# A nanobody against a Roseovarius type IV pilus biogenesis protein

The starting design was a nanobody modelled against the strands of a type IV pilus biogenesis protein from Roseovarius. All structures and binding outcomes here were computed, and none was measured.

Target sequence, possibly a single domain: MSETTQTSEATLAAATTQDALPDARLSLLGTLLGPDMSHALMRIGKSTVARVTVGDVIDGATVAAIGEGVVMLARAGRTERLSLPTI

Starting nanobody: EVQLVESGGGLVQPGGSLTLSCAASGFAVRTSDVAWYRQAPGKKRELVAGIWSDGLIIYMDSVKGRFTISRDNAKNSVYLQMNSLRAEDTAVYYCARYRRLTGIILHITHWGQGTLVTVSS

Modelled complex:
């Protein structure tokens, strides 16, 4: 059942992360794009983080791509996008 | 005993600069993974910048180009140079030490007590 239009942005943001884990489980903290290798720092627990590159496996997902403020994860035939909040 | 002591916080005008220091004892910063986090009133603690033992540095997007993290091995300290400060940078800034559990997994084992930065006209 769809909600009102005014909540569409909040619903879209939730839908964008609907397969993403709760904030205390998996979230993106930062990225570094380099000419040879890009890195991302991800929170995977309350006091636990992972520093990953493309091809690393984290929380059952493979890091498929790292872009400016975004990480693409591949899990069991699905792709998830994790993004930093925009200003 | 491992300790982290932050200093250098204060009141500064928008556009101003501050240097924060994190003095470490009980471990060597040269071979450690250390980060600055911040917590604004009513908000969750968030990463600002991290510096790893292999020399890699990662910044949150909103501070890239304005903040610089560095370390001084002789003083066993980690610094955060903050330039072009904005009101939204107002927060308590904390130094954190990671312990590497695996090649990519890190656990935050220690926090400093924090230093307050207020950016206001």
């Amino acid at each position: 059942m769809s909600e009102t239009t005014q909540t569409s942005e909040a619903t879209l943001a939730a839908a964008t992360t609907q397969d993403a884990l709760p904030d205390a489980r998996l979230s993106l903290l930062g990225t570094l794009l380099g000419p040879d290798m890009s890195h991302a720092l991800m929170r995977i627990g309350k006091s636990t983080v992972a520093r990953v590159t493309v091809g690393d496996v984290i929380d059952g997902a493979t890091v498929a791509a790292i872009g400016e403020g975004v990480v693409m994860l591949a899990r069991a035939g699905r792709t998830e996008r994790l993004s930093l909040p925009t200003i | 005993e491992v300790q982290l002591v932050e200093s250098g916080g204060g009141l500064v005008q928008p556009g101003g600069s501050l240097t924060l220091s994190c003095a470490a004892s009980g471990f060597a910063v040269r071979t450690s993974d250390v980060a600055w986090y911040r917590q604004a009133p009513g908000k969750k603690r968030e990463l600002v910048a991290g510096i790893w033992s292999d020399g890699l540095i990662i910044y949150m997007d909103s501070v890239k180009g304005r903040f610089t993290i560095s370390r001084d091995n002789a003083k066993n300290s980690v610094y955060l140079q903050m330039n072009s400060l904005r009101a939204e940078d107002t927060a308590v800034y904390y130094c954190a030490r990671y312990r590497r559990l695996t090649g990519i997994i890190l656990h935050i084992t220690h926090w400093g007590q924090g230093t307050l930065v207020t950016v206001s006209s």

Numbering runs sequentially along each chain, without an antibody scheme, and residues are the binder's unless assigned to the target.

CDR3 ran alongside a target strand, with Ile104, Leu106 and Ile108 making backbone hydrogen bonds to the target's Arg51, Val49 and Ser47, respectively. In CDR2, Trp52, Leu56 and Ile58 gathered around target Arg51, while Asp54 formed a salt bridge with it. The framework also took part, with Leu47 against target Leu29 and Leu41, and Lys64 paired with target Glu68.

## CDR2 and CDR3 around the target's Arg51

Trial 1 combined W52F, L56I and I108A, and the change was predicted to enhance affinity. Phe52 kept the tryptophan's contacts with target Leu41 and Arg51, and Ile56 kept the leucine's with target Leu32, His39 and Arg51. Ala108 stopped packing against target Ser47 but retained the backbone hydrogen bond, which needs no particular side chain. Elsewhere, Ile105 reached target Ala50, and Arg100 no longer lay near target Arg51. Less repulsion between those positive charges may have helped, though no single mutation could be credited. This became the working design.

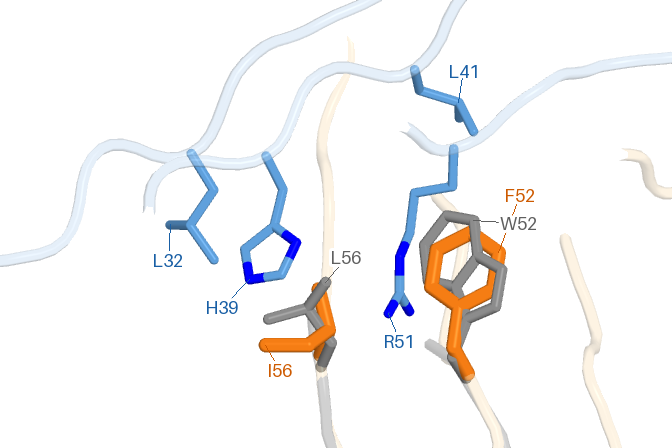
L56I and W52F beside target Leu32, His39, Leu41 and Arg51, with old side chains gray, new ones orange and target residues blue. Throughout, dashed lines are the polar contacts of just the one model drawn; a bond that most other predictions lack is treated as absent in the text.

Once I58T, I104R and H107S were introduced in trial 2, the modelled interaction weakened sharply. Ile58 had rested on target Gly30, Leu41 and Arg51, Ile104 on target Asp56, and His107 had hydrogen-bonded to target Ser47 and Thr48. The variant could not be placed reliably, so its contacts were unknown. Plausibly, threonine covered less nonpolar surface and arginine brought an unwelcome charge near target Arg51. The mutations were dropped.

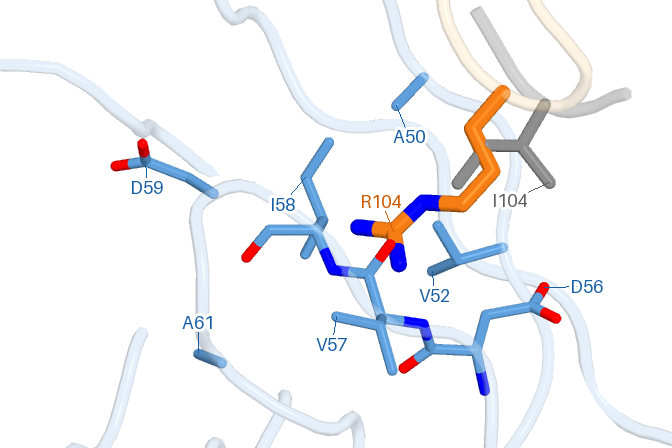
I104R, laid onto the earlier pose, near target Val52, Asp56 and Ile58.

With I58D, I105Q and L106E, the binder in trial 3 was expected to bind far less avidly and was set aside. No dependable pose emerged. All three original side chains had touched nonpolar target residues: Leu41 for Ile58, Ile44 and Ala50 for Ile105, and Val49 for Leu106. Polar or charged replacements would probably shed water there with little compensation.

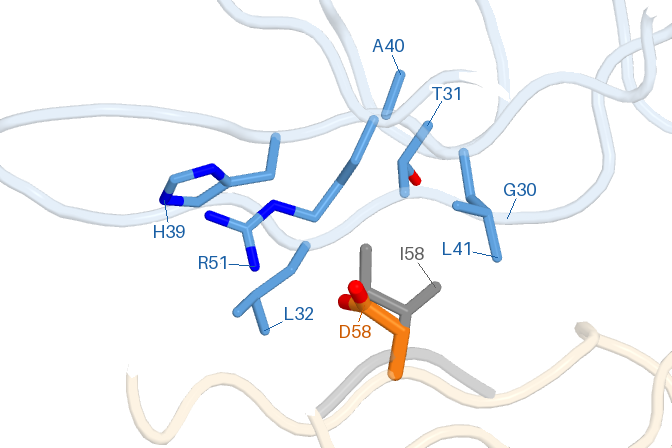
I58D, laid onto the earlier pose, among target Gly30, Leu41 and Arg51.

Trial 4, with F52L, I104D and H107S, gave a much weaker predicted hit than the working design, which stood. Without a trustworthy pose, only the old contacts offered clues. Leucine removed the ring from target Leu41 and Arg51, aspartate may have repelled target Asp56, and serine may have been too short to reproduce the histidine's hydrogen bonds.

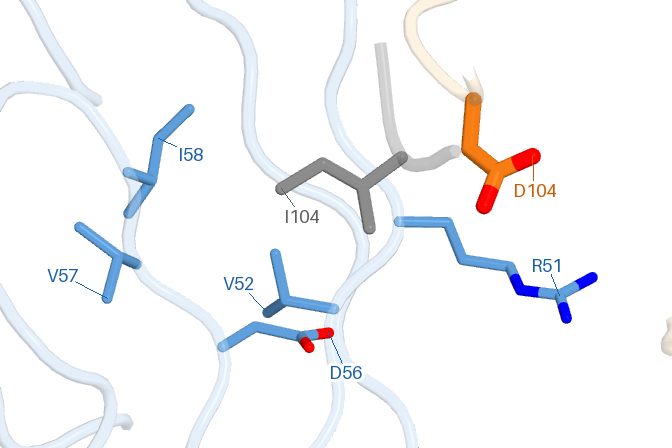
I104D, laid onto the earlier pose, beside target Arg51, Val52 and Asp56.

## The CDR3 strand and the flank of CDR2

Carrying L106F, H107K and A108V, the binder in trial 5 was predicted to bind better than the working design and replaced it. Phe106 kept the backbone bond to target Val49 but lost the leucine's packing there. Lys107 only grazed target Ser47 and Thr48, giving up the histidine's hydrogen bonds, while Val108 restored packing against that serine. Valine favors extended backbones and may have steadied the strand, but the contacts did not fully explain the gain.

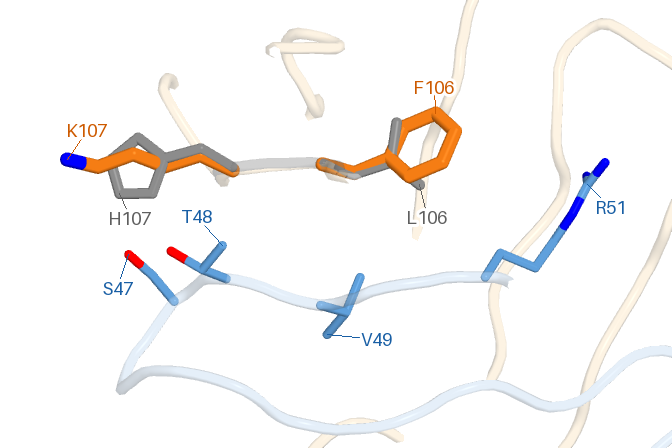
L106F and H107K along target Ser47, Thr48, Val49 and Arg51.

In trial 6, I57N, Y59L and F106N together greatly reduced computed affinity and were not kept. Ile57 had only brushed target Leu32, and Tyr59 target Leu29 and Gly30, whereas Phe106 belonged to the paired strand. The variant's placement was uncertain. Asparagine suits strands poorly, and the other mutations may have disturbed the nanobody's own packing.

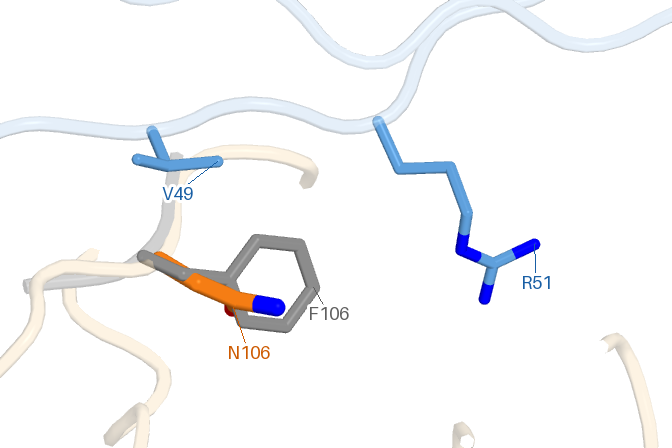
F106N beside target Val49 and Arg51.

When trial 7 introduced I56D, I58W and F106V, the predicted interaction weakened greatly, leaving no reliable pose and no change to the working design. Both isoleucines had fitted against target Arg51 and neighboring leucines. Aspartate probably suited that partly nonpolar patch badly, and tryptophan may have crowded it. The valine's share was unclear.

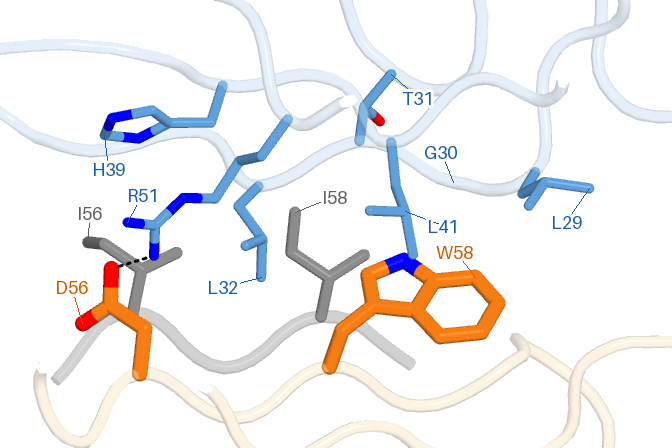
I58W and I56D facing target Gly30, Leu32, His39, Leu41 and Arg51.

With Y59W, I105L and K107R in trial 8, the binder was expected to hold the target less tightly and was discarded. Yet Trp59 gained a backbone bond to target Thr31, Arg107 settled against target Ser47, and Ile58 reached target His39. Leu105 kept target Ala50 but lost target Ile44. That lost hydrophobic contact may have outweighed the additions, a reminder that more contacts need not mean a better interface.

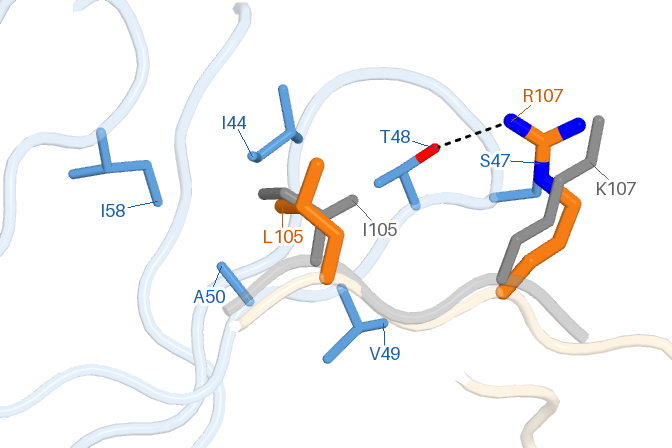
I105L and K107R near target Ile44, Ser47, Thr48 and Ala50.

Trial 9, with F52W and G103P, produced a stronger predicted hit and became the working design. Trp52 touched target Leu41 and Arg51, as phenylalanine had. Neither glycine nor proline at 103 made steady target contact, but neighboring Ile104 now packed against target Val52. Proline restricts the backbone and may have helped shape CDR3 for binding, while the larger ring may have covered more surface. The two effects could not be separated.

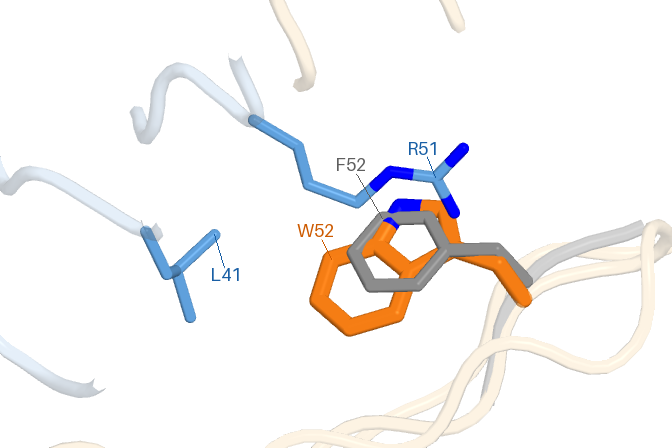
F52W against target Leu41 and Arg51.

## Along the target's Ser47 to Ala50

Carrying Y59F, I105Y and K107G, the trial 10 binder was modelled as binding far worse than the working design and was dropped. It found no convincing pose. Tyr59 and Lys107 had made only glancing contacts, whereas Ile105 had sat against target Ile44 and Ala50. Tyrosine may have been too bulky there, and glycine may have loosened the strand.

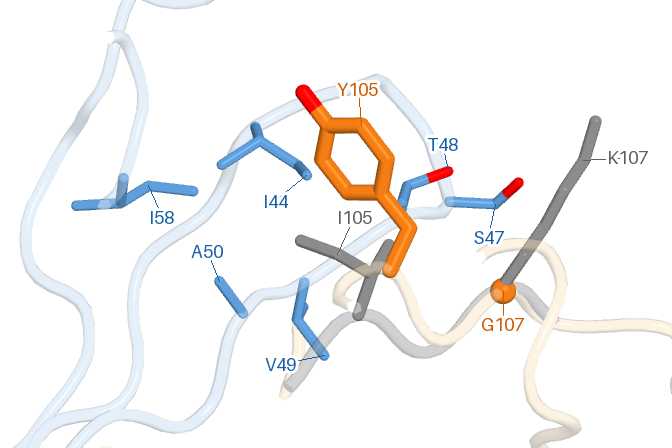
I105Y and K107G, laid onto the earlier pose, near target Ile44, Ser47, Thr48 and Ala50.

In trial 11, F106L and K107L caused a large drop in predicted affinity and were rejected. Leu106 kept its backbone bond but packed against target Val49, whereas Phe106 had by now come to rest on target Arg51. Leu107 packed against target Ser47 and Thr48, Val108 lost its packing on that serine, and Ile104 gained target Asp56. Aromatic rings pair favorably with arginine, so losing the ring may have mattered, as may placing leucine against polar residues.

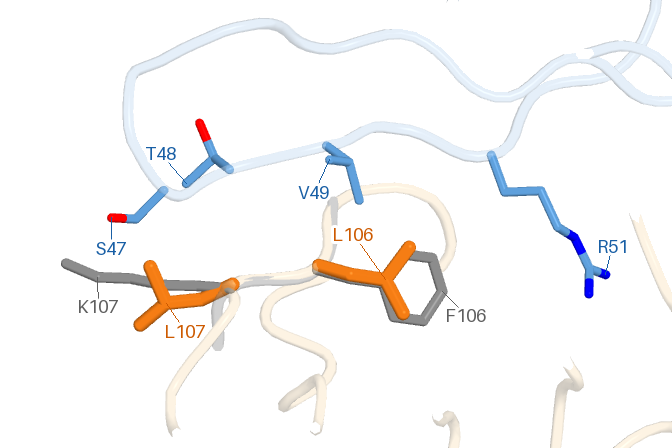
F106L and K107L along target Ser47, Thr48, Val49 and Arg51.

Once I56N and V108E entered in trial 12, the computed interaction became much weaker, and neither was retained. Asn56 lost target Leu32 and scarcely reached target His39 and Arg51. Glu108 preserved the valine's contacts and added a salt bridge to target Arg43, while Ile104 and Lys107 also gained packing. The loss at 56 seemed the likelier cause, since salt bridges often do little more than repay the cost of dehydrating their charges.

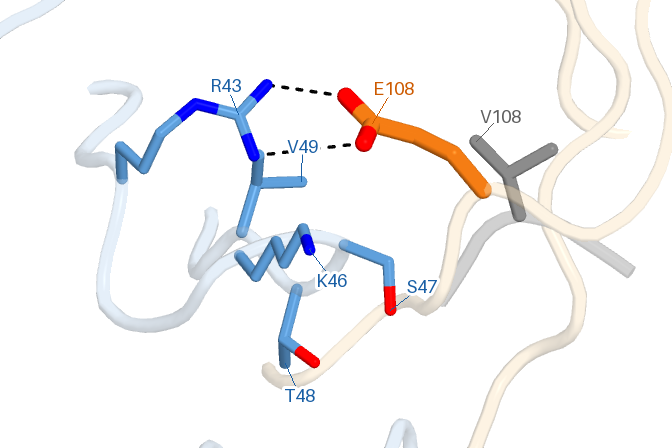
V108E near target Arg43, Lys46 and Ser47.

## The target's Leu41 and Ile44 patches

With W52Q, I57F and K107H, the trial 13 binder was expected to bind far less avidly and was not adopted. No reliable complex emerged. Of the replaced residues, only Trp52 had packed firmly, against target Leu41 and Arg51, and histidine at 107 had been accommodated before. Losing the broad ring was therefore a plausible cause.

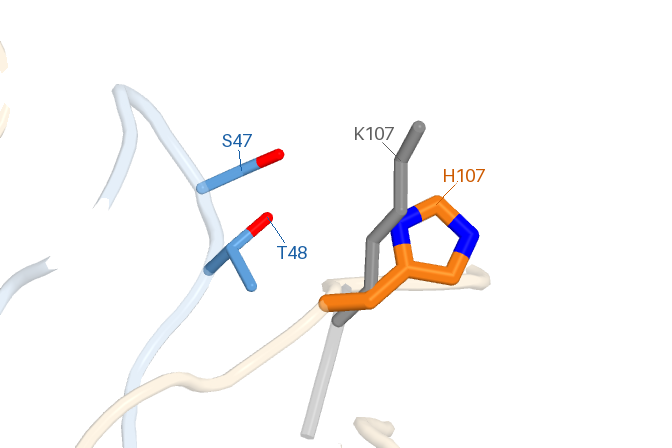
K107H, laid onto the earlier pose, beside target Ser47 and Thr48.

Trial 14, with W52Q, I57V and I105L, was a far weaker predicted hit, so the working design remained. Its pose was also unresolved. Glutamine again replaced the ring at 52, and leucine at 105 had missed target Ile44 in trial 8. Both were suspects, although neither was tested alone.

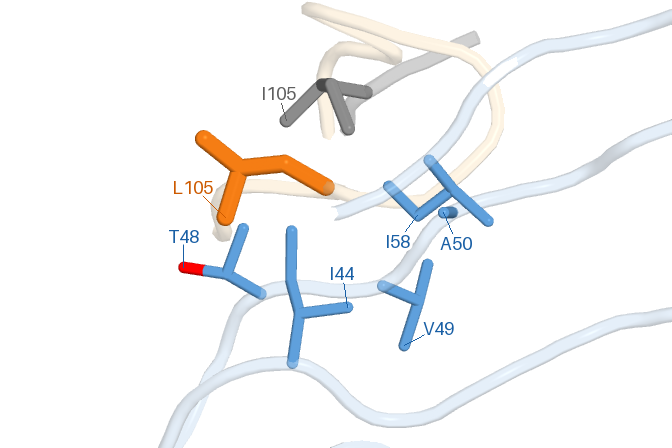
I105L, laid onto the earlier pose, near target Ile44, Ala50 and Ile58.

Carrying I105N and F106Q, the trial 15 binder was predicted to bind far worse and was passed over. It could not be positioned with confidence. The polar amides probably could not replace isoleucine against target Ile44 and Ala50, or phenylalanine against target Arg51.

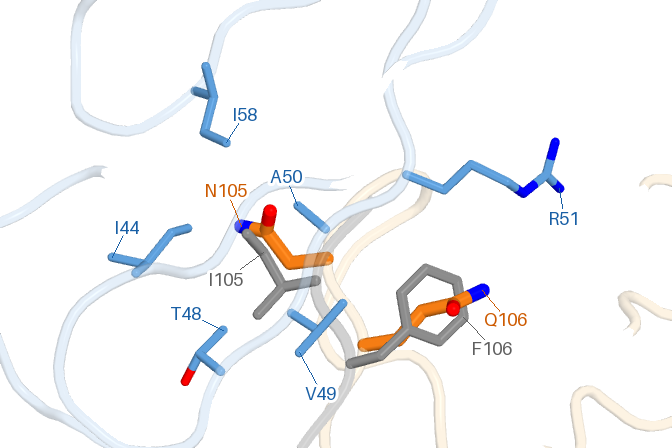
I105N and F106Q facing target Ile44, Val49, Ala50 and Arg51.

## Binder positions 56 and 106

In trial 16, I56L, F106M and V108Y strongly reduced modelled affinity and were not carried forward. Leu56 kept the same partners, and Met106 packed against target Val49 and Arg51. Tyr108 hydrogen-bonded to the backbone of target Lys46 but lost the backbone pairing with target Ser47. Despite some new packing elsewhere, Ile104 lost target Val52, Ile105 lost target Ile44, and Arg100 again approached target Arg51. Together, these shifts suggested a less well seated CDR3.

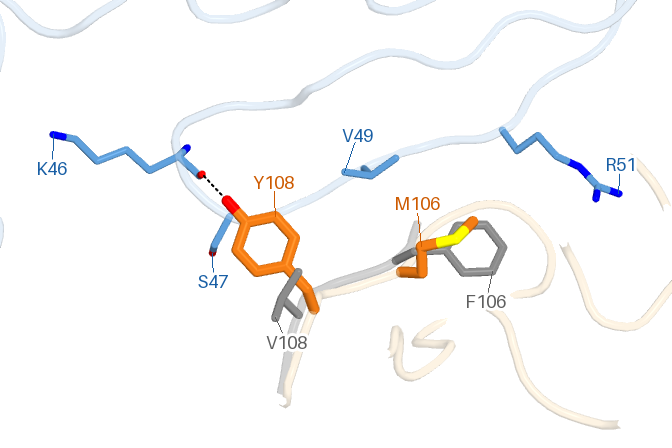
F106M and V108Y beside target Lys46, Ser47, Val49 and Arg51.

After I56H, I105L and F106N were introduced in trial 17, the predicted interaction weakened severely, and the working design stood. The nanobody took a different pose, in which His56 had no steady contact, Leu105 touched target Ala50 and Ile58, and Asn106 paired with the backbone of target Val57 instead of Val49. The original arrangement had presumably depended on the replaced hydrophobic side chains.

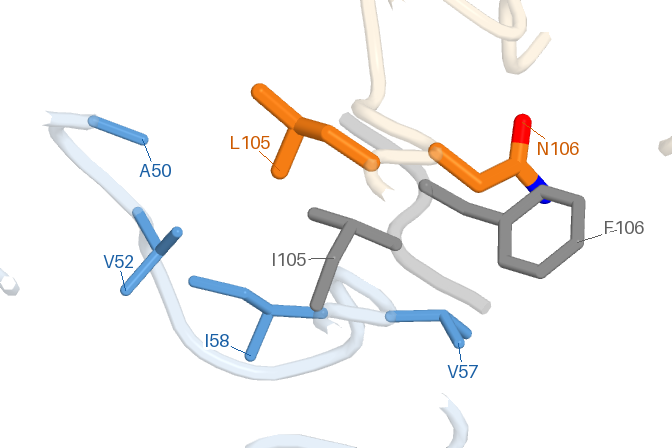
I105L and F106N, with the old binder laid onto the new pose, near target Ala50, Val52, Val57 and Ile58.

With I56F, Y98K and F106G in trial 18, the binder was expected to bind much less tightly and was discarded. No credible pose was found. Phenylalanine may have crowded target Leu32 and His39, lysine put a charge where Tyr98 had touched target Val49, and glycine removed the ring beside target Arg51.

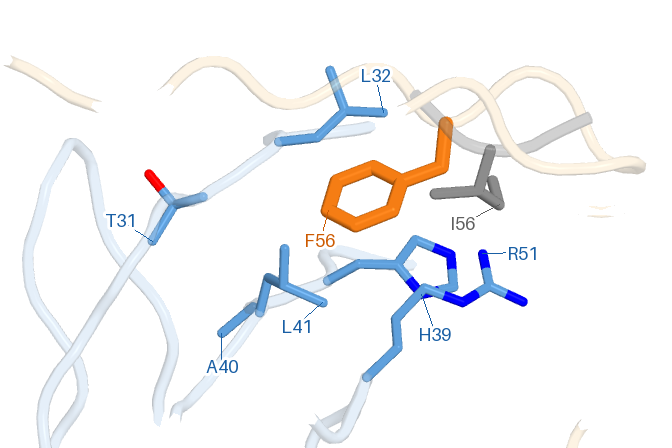
I56F among target Leu32, His39, Leu41 and Arg51.

## The whole interface

The best design came from trial 9 and was predicted to bind far better than the start. It carried L56I, G103P, L106F, H107K and I108V, with position 52 back at tryptophan.

Final sequence: EVQLVESGGGLVQPGGSLTLSCAASGFAVRTSDVAWYRQAPGKKRELVAGIWSDGIIIYMDSVKGRFTISRDNAKNSVYLQMNSLRAEDTAVYYCARYRRLTPIIFKVTHWGQGTLVTVSS

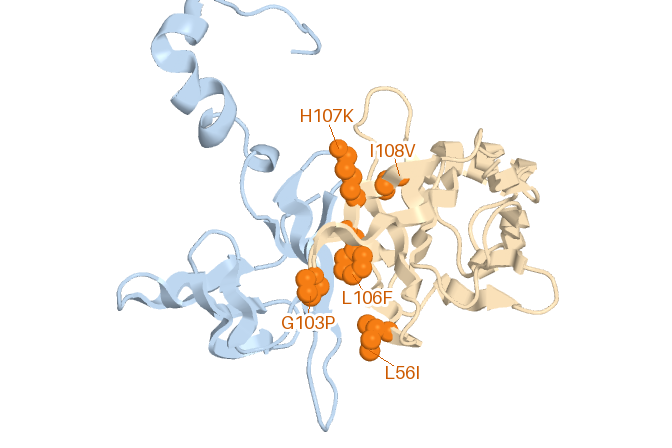
The final complex, with the target pale blue, the binder pale orange and side chains that differ from the start as orange spheres.

Because mutations came in groups, preferences at single positions remain inferences. The predictions favored a CDR3 paired through positions 104, 106 and 108 with the backbone of target Arg51, Val49 and Ser47. The best version had proline at 103, isoleucines at 104 and 105, phenylalanine at 106, a lightly engaged lysine at 107 and a compact valine at 108. In CDR2, they favored an aromatic ring at 52 and branched hydrophobic residues at 56 and 58, around target Leu32, Leu41 and Arg51. Leu47 and Tyr98 supplied further packing, and the salt-bridging Asp54 and Lys64 were never varied.

The predictions disfavored combinations that put polar or charged side chains at 52, 56, 58 or 104 to 106, large rings at 56, 58, 105 or 108, or glycine within the paired strand. Extra contacts at the edges did not make up for lost hydrophobic packing or disturbed backbone pairing.